The target is a DUF6054 family protein from Streptococcus, possibly a single domain of it. Its binding site combines an exposed strand edge, a neighbouring helix and the loops around them.

Target sequence: MDLRAKQLIGNFSATLEEVTALLKEQLEGKLIFESWRTTTDTKVVLLIFEYYYIVSGGAVFSNSESSSLTIMLTQNPDYQTADLVGSGHGGRMFSEIGQNWSHVLDAEKILYRNGFSNYR

Starting nanobody sequence: QVQLQESGGGLVQAGGSLRLSCAASGSVSNFRRSGWYRQAPGKQRELLASITNDGDANYADSVKDRFTISRDNAKNTVYLQINSLKPEDTAVYYCNSKPLLSGDVFLLYWGQGTQVTVSS

The two are predicted to dock like this:
Amino acid sequence: MDLRAKQLIGNFSATLEEVTALLKEQLEGKLIFESWRTTTDTKVVLLIFEYYYIVSGGAVFSNSESSSLTIMLTQNPDYQTADLVGSGHGGRMFSEIGQNWSHVLDAEKILYRNGFSNYR
Amino acid sequence: QVQLQESGGGLVQAGGSLRLSCAASGSVSNFRRSGWYRQAPGKQRELLASITNDGDANYADSVKDRFTISRDNAKNTVYLQINSLKPEDTAVYYCNSKPLLSGDVFLLYWGQGTQVTVSS
């Protein structure tokens, strides 16, 4: 199981706009991209949050790394979905693995409170 | 400046248990999230578990039935209870902690590691 990627399905209890506002309010990352696409029956929003870390300890007292959380919300009359992917740049020893997992967990918790659940 | 120090490692027989500790010292006493990792020689560092400041714990599938993460906020200490140890658990165990936010920059601190060796 890749802990840094999740697919969720929603029950329409909140709109994509409401969910987006909650994610922007509650997530700690800096929103660096927000794009909406709307057709007659389908709405999609792509959100990208950036997290900038100063990393120290071990044999390294200071290093900087960045990571991102990408969220795609999709809705048409038949379904509502969320795709969450945490990714980032960094060396293997101080890579962002645990941080990307935590970013996905934070977003997943917000979505669970707003009508989403695990796709499978 | 924050420093993390792991302790509690050592030599243990297969089937045994250890309790690892990650004690924080320095100018920052509150952590938003802490994690435990391990690294065997020649292998990549592996995320095992994380815990938030309010006690929300999450585990990698490989260890979720044997390992328990916990925290004592009064002591600024995070624990990893490791049970039913196997020789494959032999590694250096590391903790990290993310303190409370300061502006747009996140701080991430790593400990120096503690060796766990499981004999067959």

Numbering runs sequentially along each chain and follows no antibody scheme. All structures and binding changes here are computed predictions, not laboratory measurements.

At the start, the binder's CDR3 pairs with the strand edge: F106, L108 and framework W110 make backbone hydrogen bonds along target Y52 to G58. On the helix, binder R33 and D56 form salt bridges with target D106 and K109, respectively. Each mutant is made from the incumbent, the best design so far.

The first mutant changes K to I at position 98 and L to F at position 107, both in CDR3. Together they raise predicted affinity. Like their predecessors, I98 rests on target Y53 and F107 on target I54. Elsewhere, binder D54 gains a salt bridge to target K109, and binder W110 reaches target M93. Better nonpolar packing may contribute, though neither mutation can be credited alone. Both carry forward.

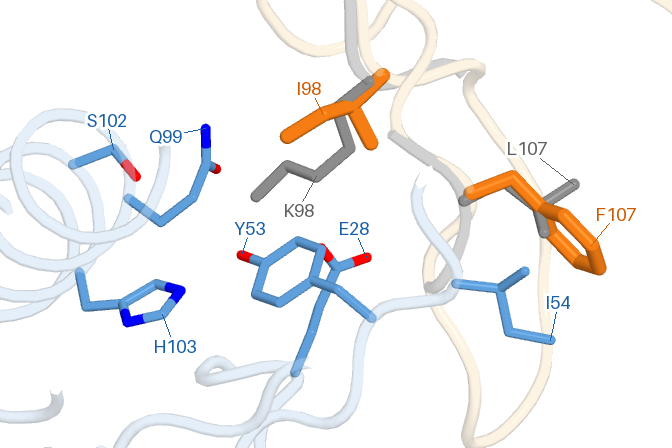
K to I at 98 and L to F at 107, with old side chains gray, new ones orange, and target residues including Y53 and I54 blue. These views use one predicted model apiece and draw its polar contacts as dashes; some don't hold up in repeat predictions, and the text doesn't count them.

For R to N at position 32 in CDR1, with I to L at position 98, the bottom line is poorer predicted binding. R32 forms salt bridges with target E28 and D106 in the incumbent, whereas the shorter, neutral asparagine only grazes E28. L98 still meets target Y53, so the lost charge is the likelier cause. The incumbent stays.

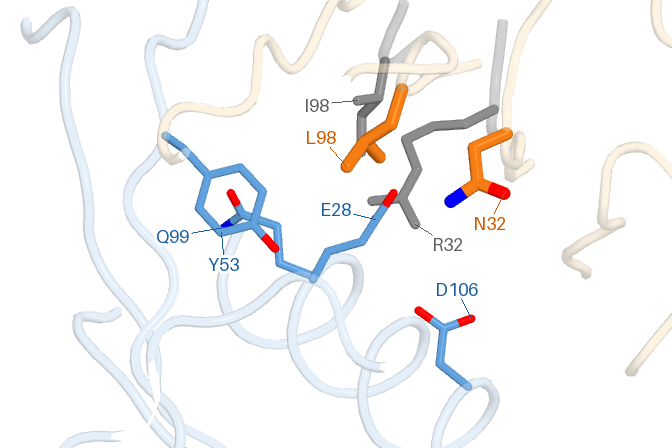
R to N at 32 and I to L at 98, beside target E28, Y53 and D106.

The next mutant combines S to D at position 50 in CDR2 with N to Y at 96, V to M at 105 and L to S at 108 in CDR3. Next to the incumbent, it is predicted to bind far worse, and is dropped. No reliable binding arrangement emerges, so its contacts cannot be read. One suspect is serine, too small and polar to reproduce the packing of L108 against target V55 and Q99.

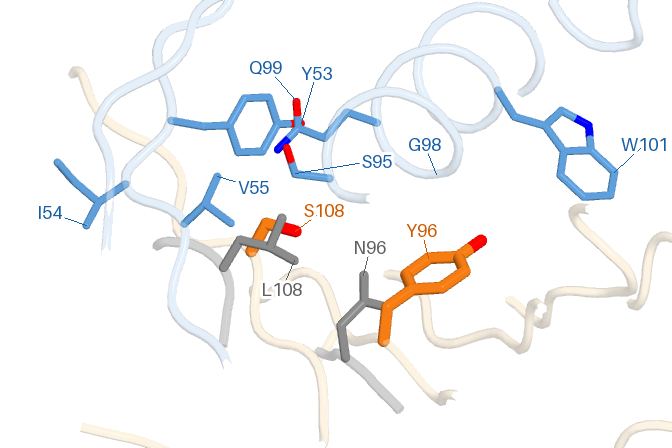
L to S at 108 and N to Y at 96, with target V55, Q99 and W101.

Following Y to I at position 59 in CDR2 and L to Y at position 108, the modelled complex is far less stable, and its geometry is uncertain. In the incumbent, which stays, Y59 only brushes target W101, while L108 sits against target V55 and Q99. A bulky ring may fit poorly in the leucine's place.

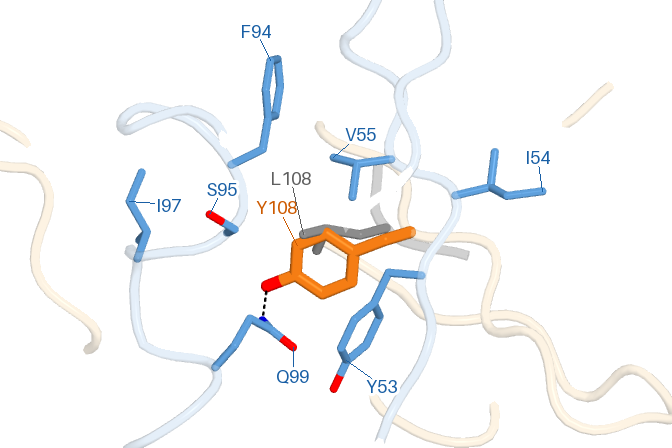
L to Y at 108, among target I54, V55 and Q99.

Another mutant carries N to K at position 58, I to P at 98, F to P at 106 and L to T at 108. The computed verdict is strongly detrimental, and all four are discarded. The binder cannot be placed with confidence. Proline lacks both the amide hydrogen needed for full strand pairing and the aromatic ring that F106 lays against target E28, Y51 and Y53, although any of the mutations could contribute.

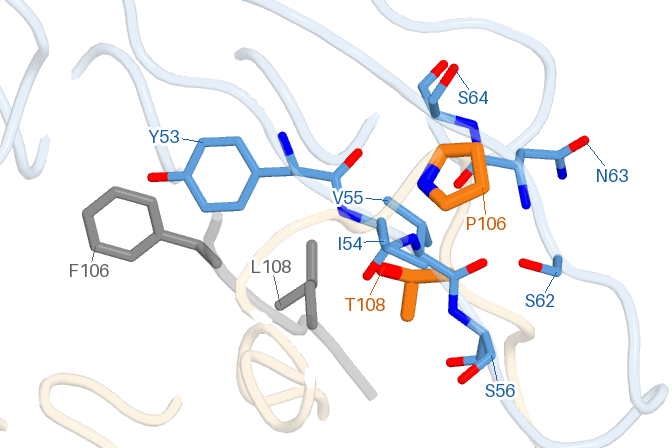
F to P at 106 and L to T at 108, laid onto the earlier design's pose beside target Y53, I54, V55 and S56.

Once N to F at position 58, I to K at 98, D to N at 104 and Y to S at 109 are made, the binder is expected to grip more tightly than the incumbent. It shifts on the target. In CDR2, F58 lies against target L3 and L105, nonpolar partners suited to a ring, where asparagine met target W101 and L105. The restored K98 adds hydrogen bonds to target Y53 and S102, which an isoleucine side chain cannot make.

Binder N104 touches target K30 and bonds to the backbone of target E28, whereas aspartate hardly engaged. Position 109 remains peripheral, and framework Y37 gains a hydrogen bond to target Q99. The contributions cannot be separated, and the whole mutant becomes the incumbent.

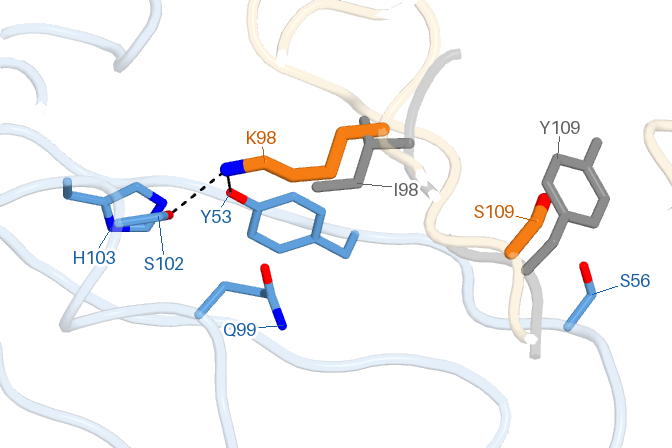
I to K at 98 and Y to S at 109, with target Y53, S56 and S102.

Changing S to N at position 50 and V to L at position 105 sharply lowers predicted affinity. Both keep their partners: target W101 for position 50, and target Y52 and I54 for position 105. Binder Y37 loses its hydrogen bond to target Q99, but the contacts do not clearly explain so large a drop. The incumbent holds.

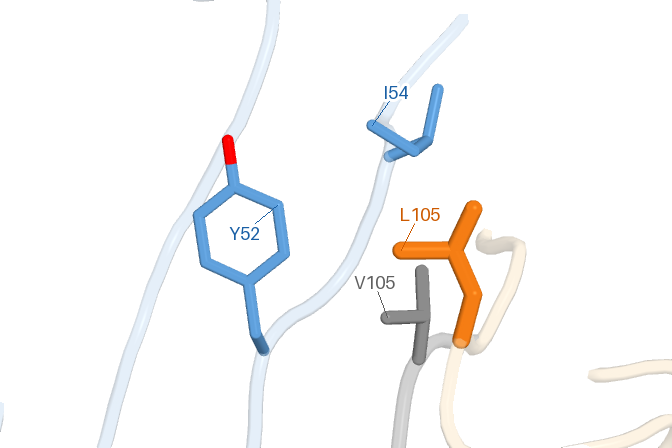
V to L at binder position 105, beside target Y52 and I54.

With R to N at position 33, V to F at 105, F to Y at 106 and L to R at 108, the upshot is much poorer predicted binding. There is no dependable model of this complex. Asparagine cannot replace the salt bridge from R33 to target D106, and arginine at 108 would bring charge beside target V55. Either could be costly, and none of the four is kept.

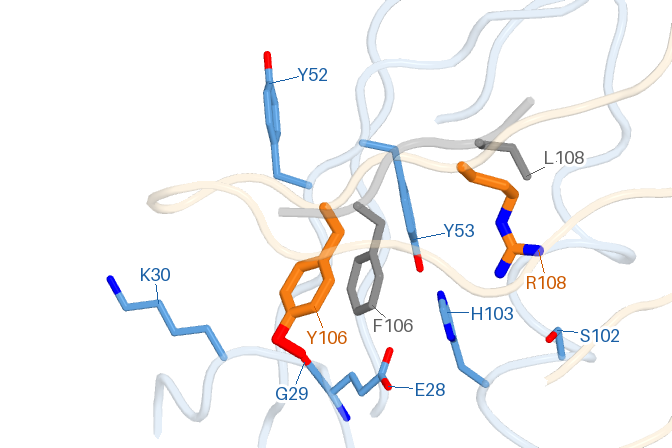
F to Y at 106 and L to R at 108, with target E28, Y52 and Y53.

A mutant with P to K at position 99 and V to L at position 105 is predicted to bind better than the incumbent, and replaces it. K99 has no lasting target contact, and binder L105 covers target Y52 and I54 as valine did. Nearby, binder N104 gains contact with target G29 and a hydrogen bond to the backbone of target E50.

Removing proline may let CDR3 settle differently. Since the same leucine appeared with asparagine at 50, that earlier loss now seems more likely to stem from the asparagine.

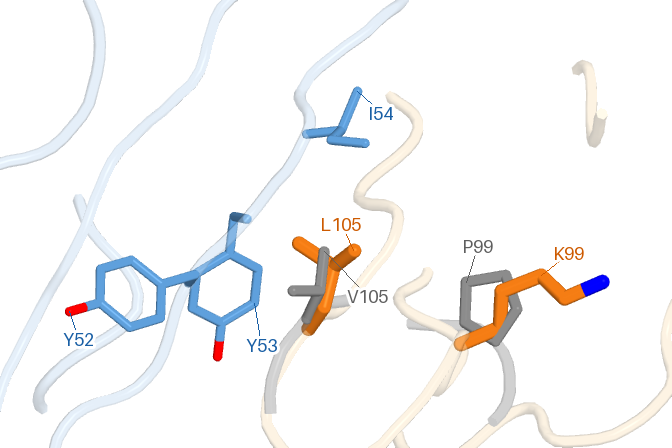
V to L at 105 and P to K at 99, with target Y52, Y53 and I54.

After N to H at position 96 and F to V at position 106, the complex is predicted to be much less stable. V106 preserves the backbone pairing and still touches target Y53, but loses the ring's contacts with target E28 and Y51. Binder K98 also leaves target Y53 for a salt bridge with target D106. The missing ring is a plausible cause, though H96, newly against target W101, may share responsibility. Neither is retained.

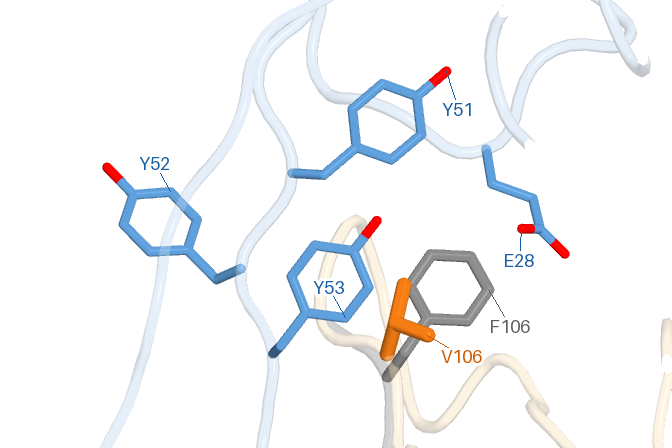
F to V at 106, beside target E28, Y51 and Y53.

For F to Q at position 58 with L to K at position 108, the predicted effect is severely detrimental. K108 keeps the backbone bonds and adds a salt bridge to target E65 and a hydrogen bond to target Q99. Q58 bonds to the backbone of target L105 but gives up target L3, while binder R33 and Y37 lose packing. The new polar bonds may not repay the cost of shedding water and losing nonpolar contact. The incumbent remains.

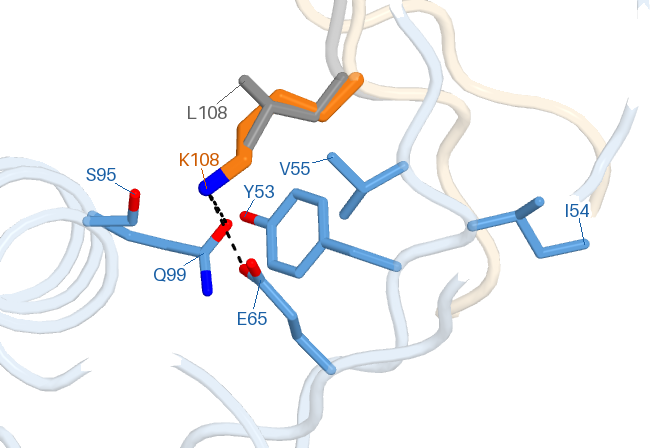
L to K at 108, with target V55, E65 and Q99.

Once R to Y at position 33 and D to A at position 56 are made, the binder is expected to hold far more loosely, so both are dropped. Tyrosine reduces the salt bridge with target D106 to a hydrogen bond and loses arginine's packing on target W101 and L105. Binder D56 only skims target K109 in the incumbent, which points to position 33 as the larger loss.

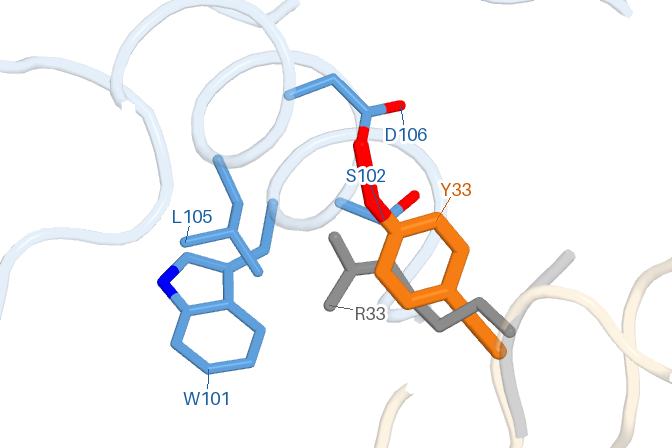
R to Y at 33, beside target W101, S102, L105 and D106.

Making R to S at position 33 and L to A at position 105 greatly lowers predicted affinity. Serine gives up arginine's contacts with the target helix, including the bridge to D106. Alanine scarcely reaches target Y52 and loses target I54. Shortening both side chains probably weakens the helix and strand contacts at once. The incumbent is unchanged.

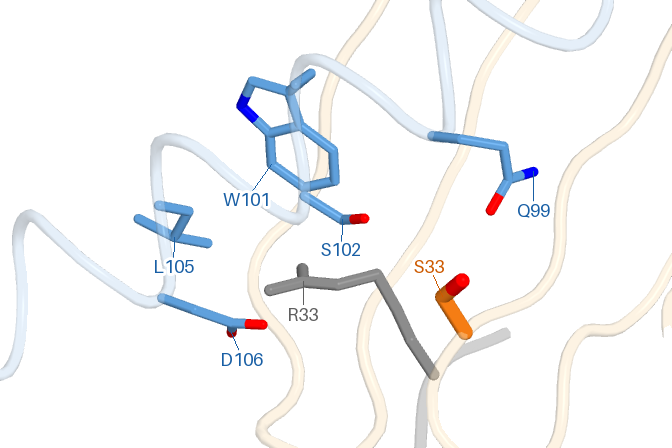
R to S at 33, with target Q99, W101 and D106.

The net result of N to Y at position 96 and L to T at position 108 is far poorer predicted binding. T108 keeps the backbone bonds to target I54 and S56 but loses leucine's packing on target V55 and Q99, suggesting that strand pairing alone is insufficient. Y96 now lies against target W101 and may also disturb the fit. Neither carries forward.

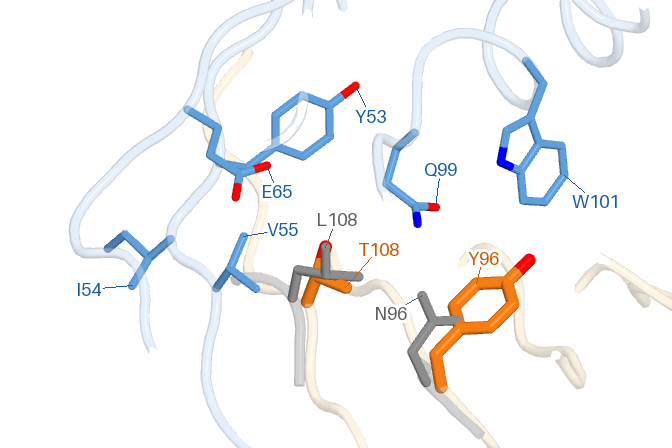
L to T at 108 and N to Y at 96, among target V55, Q99 and W101.

Another mutant combines R to H at position 32, D to E at 54, N to F at 104 and L to V at 105. Compared with the incumbent, it is predicted to bind worse, and is set aside. H32 offers target E28 a hydrogen bond in place of a salt bridge, and E54 loses the bridge to target K109. F104 forfeits the bond to target E50, and V105 loses target Y52. These losses may add up.

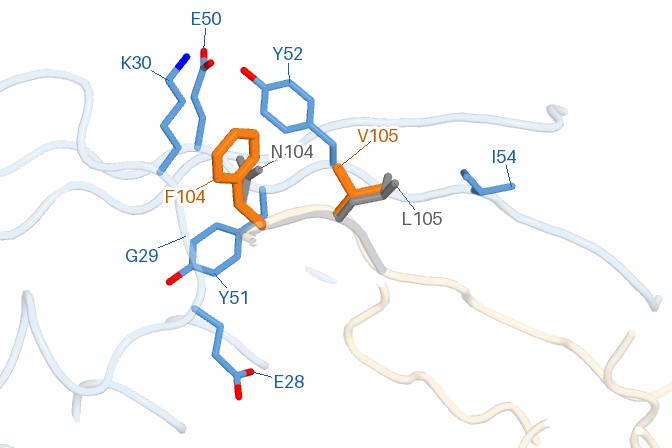
N to F at 104 and L to V at 105, with target K30, E50, Y52 and I54.

Following D to S at position 56 and N to G at position 104, the modelled complex is about equally stable, and the incumbent stays. Glycine loses asparagine's packing and its bond to target E50, but pairs through its backbone with target E28 and Y52. S56 gains a hydrogen bond to target K109. Gains and losses appear to balance.

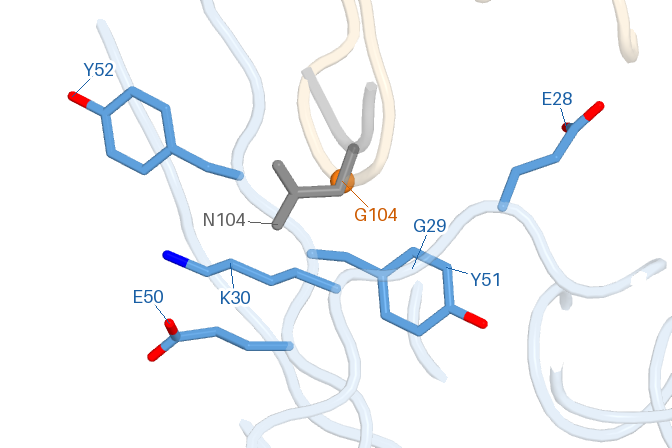
N to G at 104, beside target E28, K30, E50 and Y52.

Pairing N to G at position 104 with F to L at position 107 is computed to be essentially inconsequential, and neither is adopted. Glycine makes the same backbone bonds as before, while L107 keeps target I54 and loses target S56. The two glycine mutants together suggest that the side chain at 104 is dispensable.

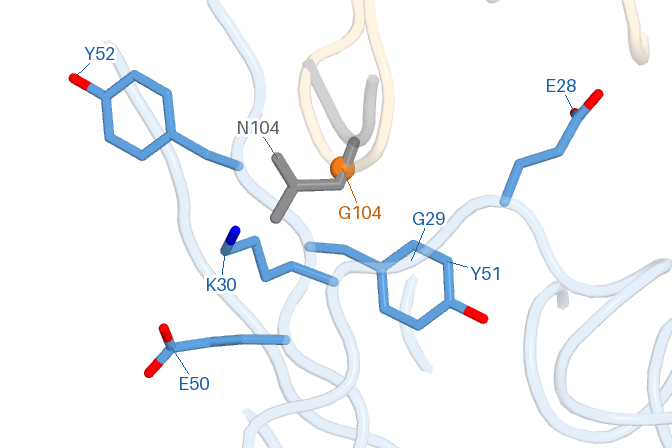
N to G at 104, with target E28, G29, Y51 and Y52.

The best design overall is the incumbent established by P to K at position 99 and V to L at position 105. It also carries N to F at 58, D to N at 104, L to F at 107 and Y to S at 109. It is predicted to bind far better than the start, with a confidently modelled interface.

Final sequence: QVQLQESGGGLVQAGGSLRLSCAASGSVSNFRRSGWYRQAPGKQRELLASITNDGDAFYADSVKDRFTISRDNAKNTVYLQINSLKPEDTAVYYCNSKKLLSGNLFFLSWGQGTQVTVSS

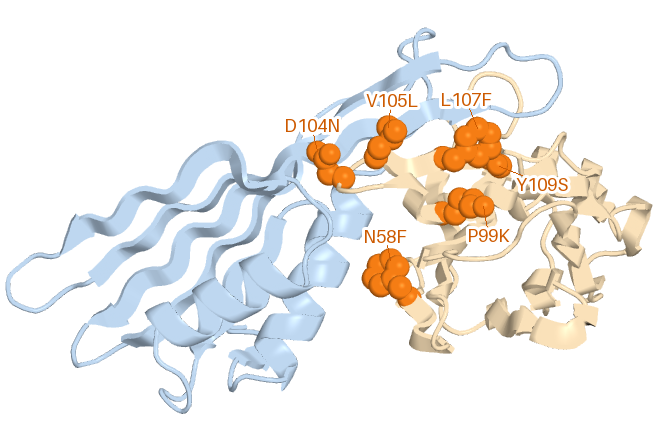
The whole final complex, with the target pale blue, the binder pale orange and side chains that differ from the start as orange spheres.

The predictions favor a binder that pairs its backbone with the target strand from Y52 to S56 and covers it with nonpolar side chains. That means phenylalanine at 106 against target Y51 and Y53, leucine at 108 against target V55 and Q99, leucine at 105, and phenylalanine or leucine at 107. Every mutant replacing L108 fares far worse, although none changes it alone. Position 104 accepts asparagine or glycine.

Around this core, the predictions favor arginines at 32 and 33 for target E28 and D106, aspartate at 54 for target K109, lysine at 98 for target Y53 and S102, and phenylalanine at 58 for target L3 and L105. With the caution that these mutations were all tried in groups, the predictions argue against removing those salt bridges, enlarging binder positions 50 or 96 beside target W101, stripping the ring from 106, or placing polar, charged or bulky side chains at 108.